# Fitting a nanobody to an Imm42 family immunity protein

How can one binder surface suit both exposed hydrocarbon and a scatter of negative charges? This site on an Imm42 family immunity protein from Pseudomonadota mixes aromatic helix residues and a leucine-bearing loop with acidic side chains, which are costly to bury without polar partners. All structures and outcomes here are computed, and none has been tested experimentally.

Target: MIIGDTSKIAVQLEYIIDLLSPSGMFNFIIDEELIPGKGTVTDLYTVITFLKTSLIEGKQRLKVNLITDIGNIPLSNLDFSDGGHESLIYLDLGELANRGQVFYLGFDGEEERLIFSLDNEETYQEKRYPRGTIEQLINSLPEPSNLRIIRKNQMITTTDVVY

Starting nanobody: QVQLVESGGGVVQPGRSLRLSCAASGSSFRIYSMGWYRQAPGKQRELVASIRGLLEITNYADSVKGRFTISRDNSKNTMYLQMNSLKPEDTAVYYCYAFIRDLDDPEDPPPPLYWGQGTQVTVSS

Predicted starting complex, target first:
């Protein structure tokens, strides 16, 4: 299934393996690329649950501690050596982070800064979106407890959301 | 009601070992996936290790690969984290999690997430 706007940012999500392993594909779609892509299989319950939780907790941390938005600080001036900049929200991707997929969210006025590394924080890149874009995408992901694999004649035929 | 109880935390010197346990208790249930998160004061939480499915597929943070081993004993509904060659940077509260389905539900719902209360690990000279 595809969630979000493929012309901006979206998520490809497929539940593939049901051997008591909630395993499947979770890919961001950014600039027509699947990230991480390459058919990477991960724990979908962990990825979706902790992604949503990290956003909520990150926003609360910024609010409670009165932390100033990252603003327009250039990517080259940011130091990630100690778990990222305090003005950035760490987006917890569970097992994908252990595969070098690391994402942060920051704010610059009416824009969101999606800052990410695909190589275990050796290099970073950035995409900018209207404020609310990343939050709305993450909030629109199905609750992991509602994911099901549809089987017909002992074949997996589709991924579905059960409410 | 399912509960997760961590044990095995403590204070140890660098280079020593600890074994954490996470026991699931309750009525009739099935465990789908389990793992360990850690959080040090003022730092991001980190997925340390996970174990999932019938094949017991494991995953580790790069910072612990080769030092930590996750395992599961399904007969005891208990997950273990063997932590060898401990370093000061391993100091954190360690939380177990599990996705667990209640087998008494005839609708067979997706497994909800459960958390333990955490166990402190302190590595200091």
């Amino acid at each position: 299934m595809i969630i979000g706007d493929t012309s901006k940012i979206a998520v490809q999500l497929e539940y593939i393996i049901d051997l008591l392993s909630p395993s499947g594909m979770f890919n961001f779609i950014i600039d027509e690329e699947l990230i991480p892509g390459k058919g990477t299989v991960t724990d979908l319950y962990t990825v979706i649950t902790f992604l949503k939780t990290s956003l909520i907790e990150g926003k609360q941390r910024l609010k409670v501690n009165l932390i100033t938005d990252i603003g327009n600080i250039p990517l080259s001036n940011l130091d990630f050596s100690d778990g990222g900049h305090e003005s950035l929200i760490y987006l917890d991707l569970g097992e994908l982070a252990n595969r070098g997929q690391v994402f942060y969210l920051g704010f610059d006025g009416e824009e969101e800064r999606l800052i990410f590394s695909l190589d275990n924080e050796e290099t970073y890149q950035e995409k900018r979106y209207p404020r609310g874009t990343i939050e709305q995408l993450i909030n629109s992901l199905p609750e992991p407890s509602n994911l099901r694999i549809i089987r017909k004649n002992q074949m997996i035929t589709t991924t579905d959301v059960v409410y | 009601q399912v509960q997760l109880v961590e044990s095995g935390g403590g204070v140890v010197q660098p280079g020593r070992s600890l074994r954490l346990s996470c026991a699931a208790s309750g009525s009739s249930f099935r465990i789908y996936s389990m793992g360990w998160y850690r959080q040090a004061p003022g730092k991001q939480r980190e997925l340390v290790a996970s174990i999932r499915g019938l094949l017991e597929i494991t995953n580790y943070a790069d910072s612990v690969k080769g030092r930590f081993t996750i395992s599961r004993d399904n007969s005891k509904n208990t997950m273990y984290l063997q932590m060898n060659s401990l370093k000061p940077e391993d100091t954190a509260v360690y939380y177990c999690y599990a996705f667990i389905r209640d087998l008494d539900d005839p609708e067979d719902p997706p497994p909800p997430l459960y958390w333990g209360q955490g166990t402190q690990v302190t590595v200091s000279s």

Numbering is sequential along each chain, not by an antibody scheme. Each mutant is built on and compared with the incumbent, the best design so far.

## G53Q and L54Y

What do two larger side chains do in CDR2?

Result: The mutant comes out far behind in the prediction, with no reliable binding pose. Binder Gly53 grazes the target's Leu19–Ser21 loop, while Leu54 packs there and forms a backbone hydrogen bond. Crowding is plausible, from either change.

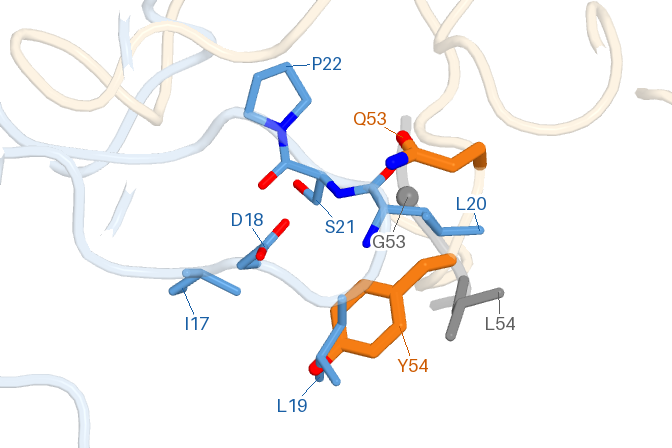
G53Q and L54Y overlaid on the incumbent's pose near target Leu19–Ser21, with old side chains gray, new ones orange and target residues blue. The close-ups each come from a single predicted structure, whose polar contacts are dashed; the discussion ignores those that don't recur across predictions.

## Y32H

Does a smaller ring suit CDR1?

Result: The prediction is about level, so the incumbent stays. Like tyrosine, binder His32 rests against target Leu20. It adds a hydrogen bond to that residue's backbone, without evident benefit.

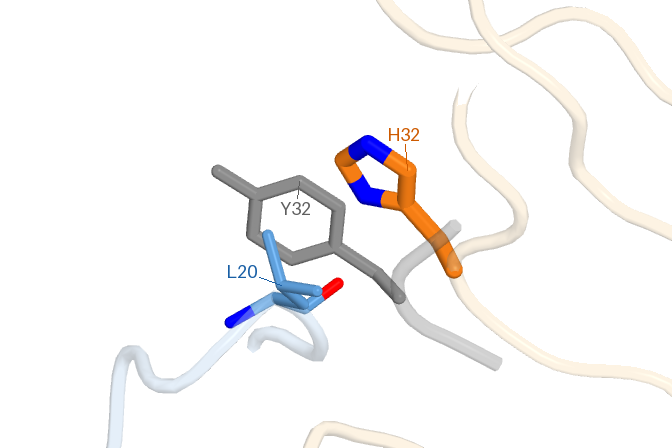
Y32H beside target Leu20.

## R30Q, S50R, R52K and D108L

What if charges are rearranged across all three CDRs?

Result: A much weaker binder is expected, and no dependable pose emerges. In the incumbent, binder Arg30 touches target Leu20, Asp108 has no steady partner, and Ser50 and Arg52 both engage target Glu95. Disturbing that pair may be costly, but no change is isolated.

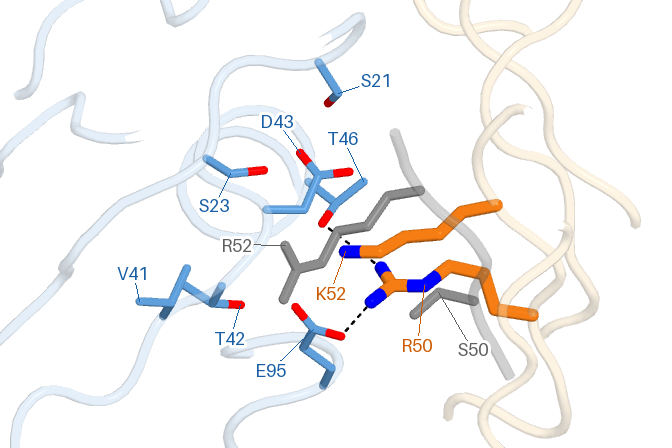
R52K and S50R near target Ser23, Asp43 and Glu95.

## R30I

How does isoleucine fare in place of a CDR1 arginine?

Result: This mutant is expected to be a stronger binder and becomes the incumbent. Both residues pack against target Leu20, so the gain may reflect a better match between two nonpolar side chains.

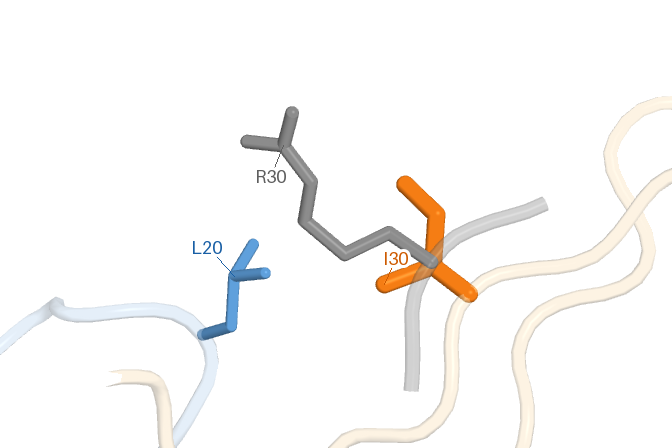
R30I beside target Leu20.

## G53Y and Y97M

Can CDR2 gain a ring while CDR3 loses one?

Result: The prediction puts this mutant far behind, without a credible pose. Binder Tyr97 normally lies against target Thr46 and Phe50, and Gly53 skirts the target's Leu20 loop. Lost aromatic packing or added bulk could be responsible.

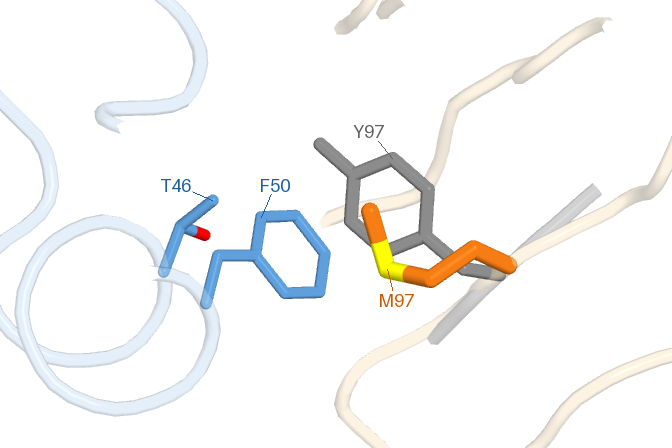
Y97M near target Thr46 and Phe50.

## Y32M and S33H

What follows from changing two CDR1 neighbours?

Result: Expected binding is much weaker. Binder Met32 loses tyrosine's contacts with target Leu20 and Tyr45. His33 gives up serine's hydrogen bond to target Asp43, bonding instead to Ser21 and the Leu20 backbone. The new bonds apparently do not compensate.

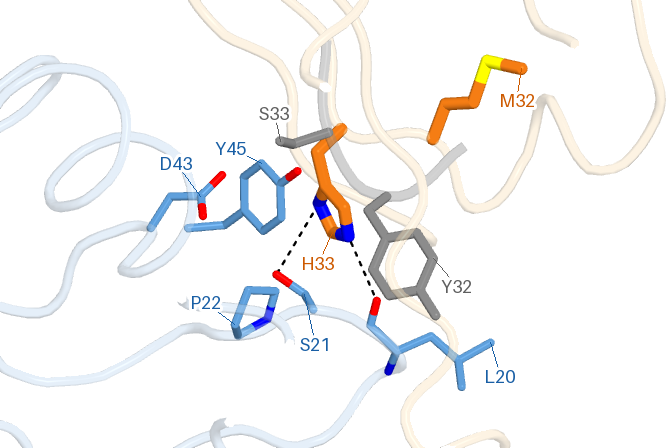
Y32M and S33H near target Leu20, Ser21, Asp43 and Tyr45.

## R52V

Can valine replace the CDR2 arginine?

Result: It comes out far behind in the prediction, with no trustworthy pose. Binder Arg52 packs against target Ser21, Thr42 and Asp43, hydrogen-bonds to Ser23 and forms a salt bridge with Glu95. Valine lacks the reach and charge for this, which probably explains the loss.

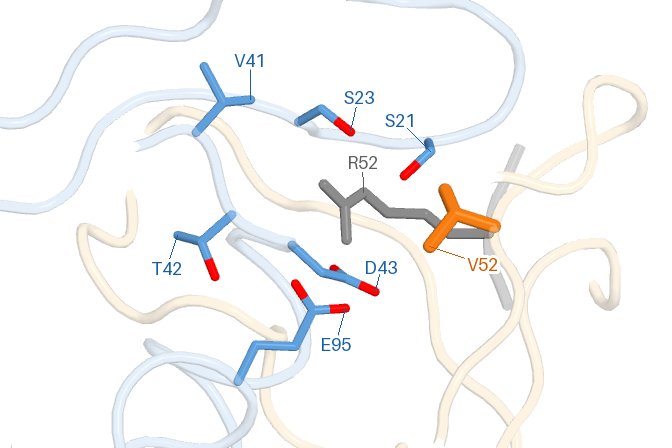
R52V overlaid on the incumbent's pose near target Ser23, Asp43 and Glu95.

## R52Q, L54I, Y97K and P111L

How do these changes across CDR2 and CDR3 combine?

Result: The mutant is expected to bind much more weakly and finds no convincing pose. Binder Gln52 cannot form the salt bridge to target Glu95. The other changes alter residues lying against target Leu19, Phe50 and Tyr45, so the cause may be shared.

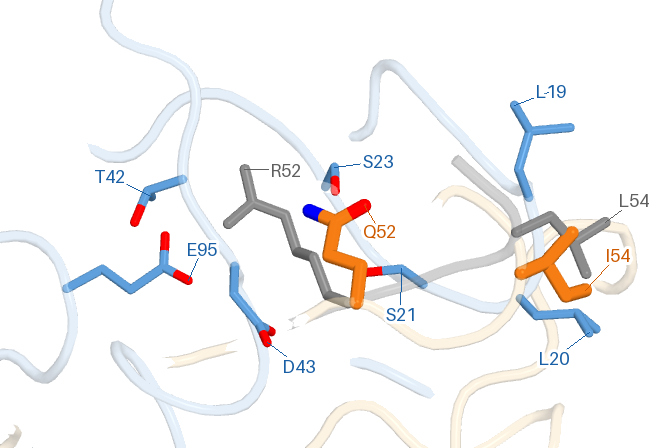
R52Q and L54I overlaid on the incumbent's pose near target Leu19, Leu20 and Glu95.

## F99Y and P111G

What do an added hydroxyl and a glycine do in CDR3?

Result: The pair comes out ahead in the prediction and is carried forward. Binder Phe99 touches target Tyr45, Thr46, Thr49 and Phe50, whereas Tyr99 keeps only Tyr45. Gly111 drops proline's contact with Tyr45, and binder Arg52 gains packing against target Glu95. These contacts do not readily explain the gain.

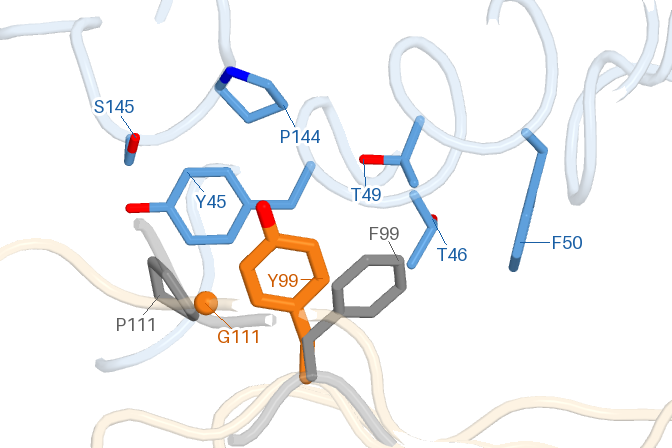
F99Y and P111G near target Tyr45, Thr46, Thr49 and Phe50.

## I30W and P110S

What about tryptophan in CDR1 with serine in CDR3?

Result: A far weaker binder is predicted, with its pose unresolved. Binder Ile30 normally meets target Leu20, and Pro110 meets target Tyr45 and Ser145. Tryptophan may be too large, though the serine could also contribute.

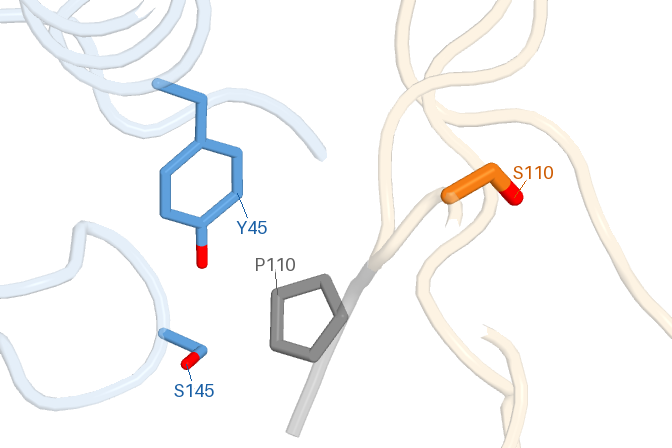
P110S overlaid on the incumbent's pose near target Tyr45 and Ser145.

## N59Y

Does a ring suit this CDR2 position?

Result: The mutant falls behind in the prediction. Binder Asn59 touches target Glu95 and hydrogen-bonds to Asn98, while Tyr59 keeps only the Glu95 contact. The small amide seems to fit this polar patch better.

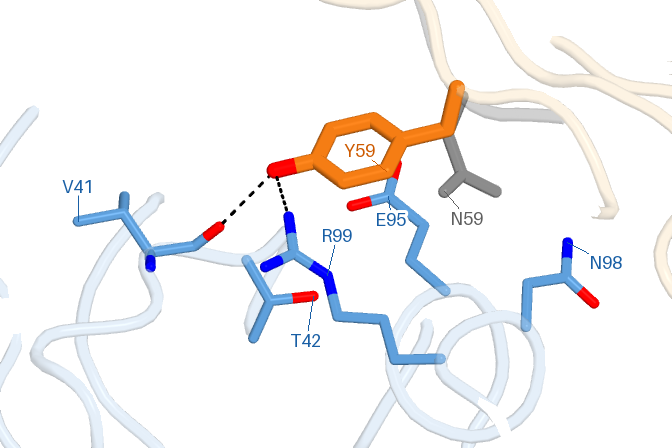
N59Y near target Glu95 and Asn98.

## P112H

Does replacing this CDR3 proline matter?

Result: Expected binding is essentially unchanged, and the incumbent remains. Neither residue at binder position 112 makes steady contact with the target, consistent with a tolerant position.

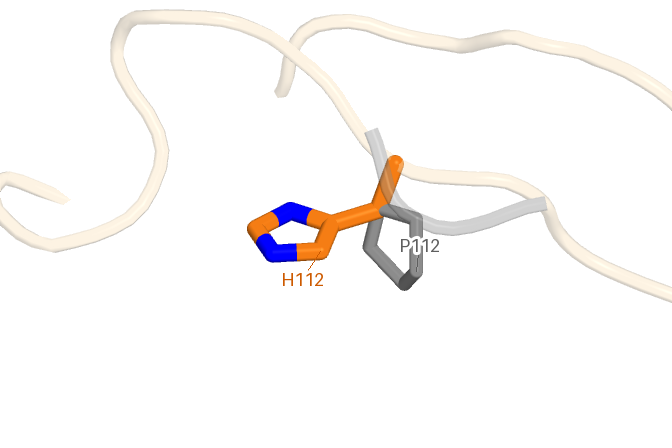
P112H, with no target residue close enough to draw.

## Y99W and L113Y

What do larger aromatic side chains do in CDR3?

Result: This is expected to be a weaker binder. Binder Trp99 adds packing against target Pro22 and a hydrogen bond to Tyr45. Tyr113 extends leucine's contact with target Phe50 to Tyr45 and Thr49. However, binder Arg45 loses its salt bridge to target Asp92, so the bulk may unsettle the framework.

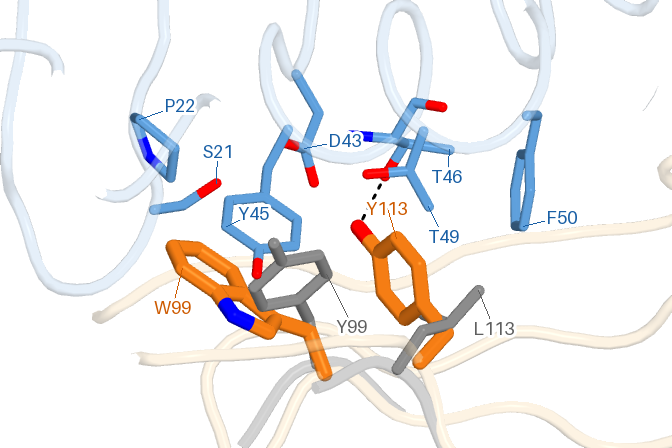
Y99W and L113Y near target Pro22, Tyr45, Thr49 and Phe50.

## Y32H, G53D, P110G and P112H

How do two histidines, an aspartate and a glycine fare together?

Result: They come out ahead in the prediction, and all enter the incumbent. Binder Asp53 hydrogen-bonds to target Ser21, which glycine barely reaches. His32 trades target Leu20 for Pro22 and keeps Tyr45, Gly110 only brushes target Ser145, and His112 has no steady partner. Each histidine is neutral alone in earlier mutants, which suggests Asp53 or Gly110 without proving either.

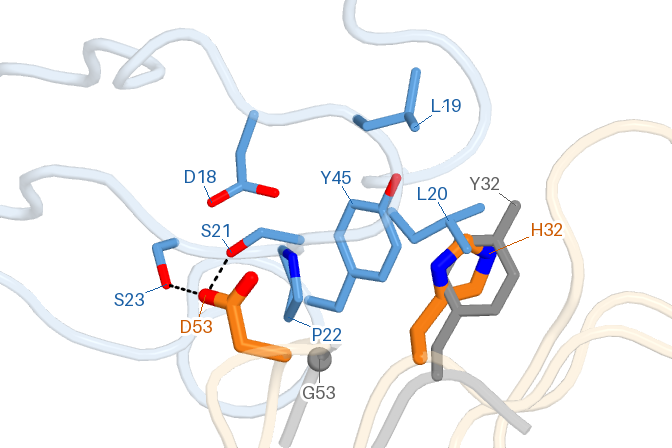
Y32H and G53D near target Ser21, Pro22 and Tyr45.

## S33V and N59Y

What happens when both positions become more hydrophobic?

Result: The prediction leaves this mutant far behind. Binder Val33 cannot make serine's hydrogen bond to target Asp43, and binder Arg52 loses contact with target Pro22 and Thr42. Tyr59 keeps its Glu95 and Asn98 contacts on the target this time. N59Y alone costs less on an earlier incumbent, so valine probably adds to the loss.

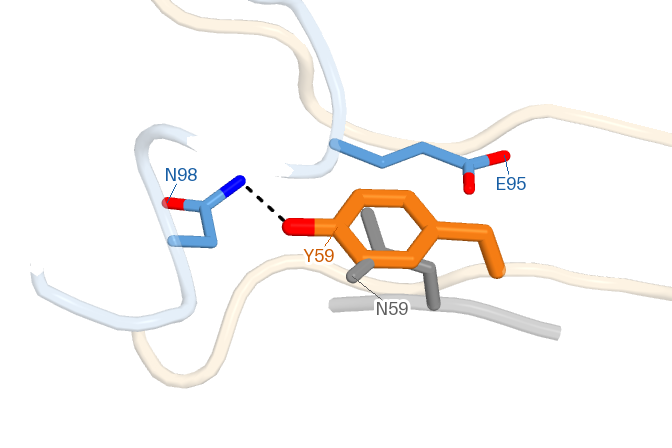
N59Y beside target Glu95 and Asn98.

## Y99S

Can a hydroxyl without the ring serve in CDR3?

Result: Much weaker binding is expected. Binder Ser99 still touches target Tyr45, but binder His32 leaves that residue and Asp53 loses its hydrogen bond to target Ser21. The ring may help position the neighbouring loops.

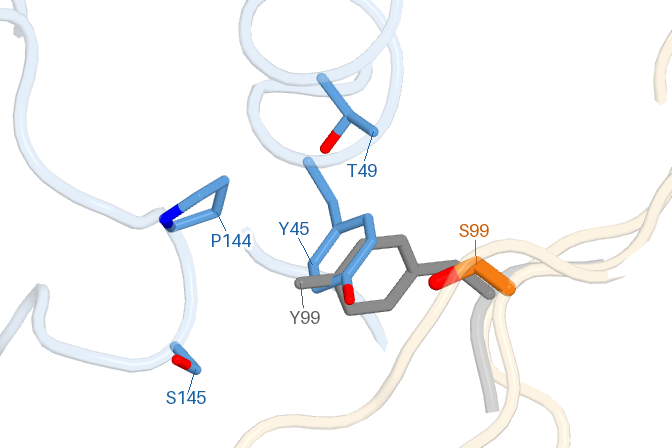
Y99S near target Tyr45 and Thr49.

## S33N and G110N

How does asparagine fare in CDR1 and CDR3?

Result: The mutant comes out behind in the prediction. Binder Asn33 keeps the hydrogen bond to target Asp43, and Asn110 packs against target Ser145, which glycine only grazes. Yet binder Asp53 loses its bond to target Ser21, suggesting that either larger side chain shifts the fit.

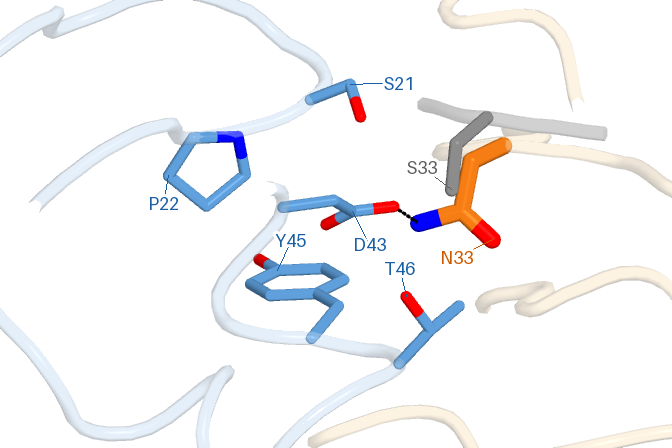
S33N near target Ser21 and Asp43.

## What this target wants

The best design carries R30I, Y32H, G53D, F99Y, P110G, P111G and P112H. It is expected to be a much stronger binder than the start, and its modelled interface is confident.

Final nanobody: QVQLVESGGGVVQPGRSLRLSCAASGSSFIIHSMGWYRQAPGKQRELVASIRDLLEITNYADSVKGRFTISRDNSKNTMYLQMNSLKPEDTAVYYCYAYIRDLDDPEDPGGHLYWGQGTQVTVSS

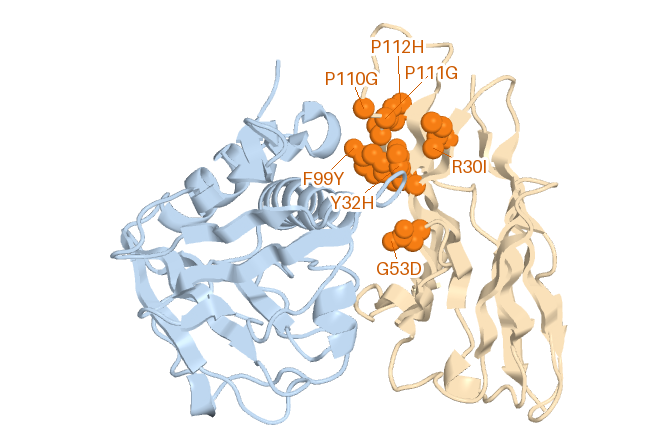
The final complex, with the target pale blue, the binder pale orange and side chains that differ from the start as orange spheres.

The predictions favor a polar core: binder Arg52 reaching target Ser23 and Glu95, a small Ser33 bonding to target Asp43, and Asn59 meeting target Asn98. Binder Ser50 and Asp53 add hydrogen bonds to target Glu95 and Ser21.

Around that core, they favor nonpolar Ile30 against target Leu20 and a ring at binder position 99 against target Tyr45. Binder Tyr37, Tyr97, Leu113 and Trp115 cover target Phe50, while framework Lys43 and Arg45 pair with target Asp82, Glu57 and Asp92, although most of these binder positions are never varied.

The predictions argue against replacing binder Arg52 or shrinking position 99 to serine and, less certainly, against enlarging position 33 or putting bulky residues at 53. Extra contacts are no guarantee of improvement when existing polar pairs are lost.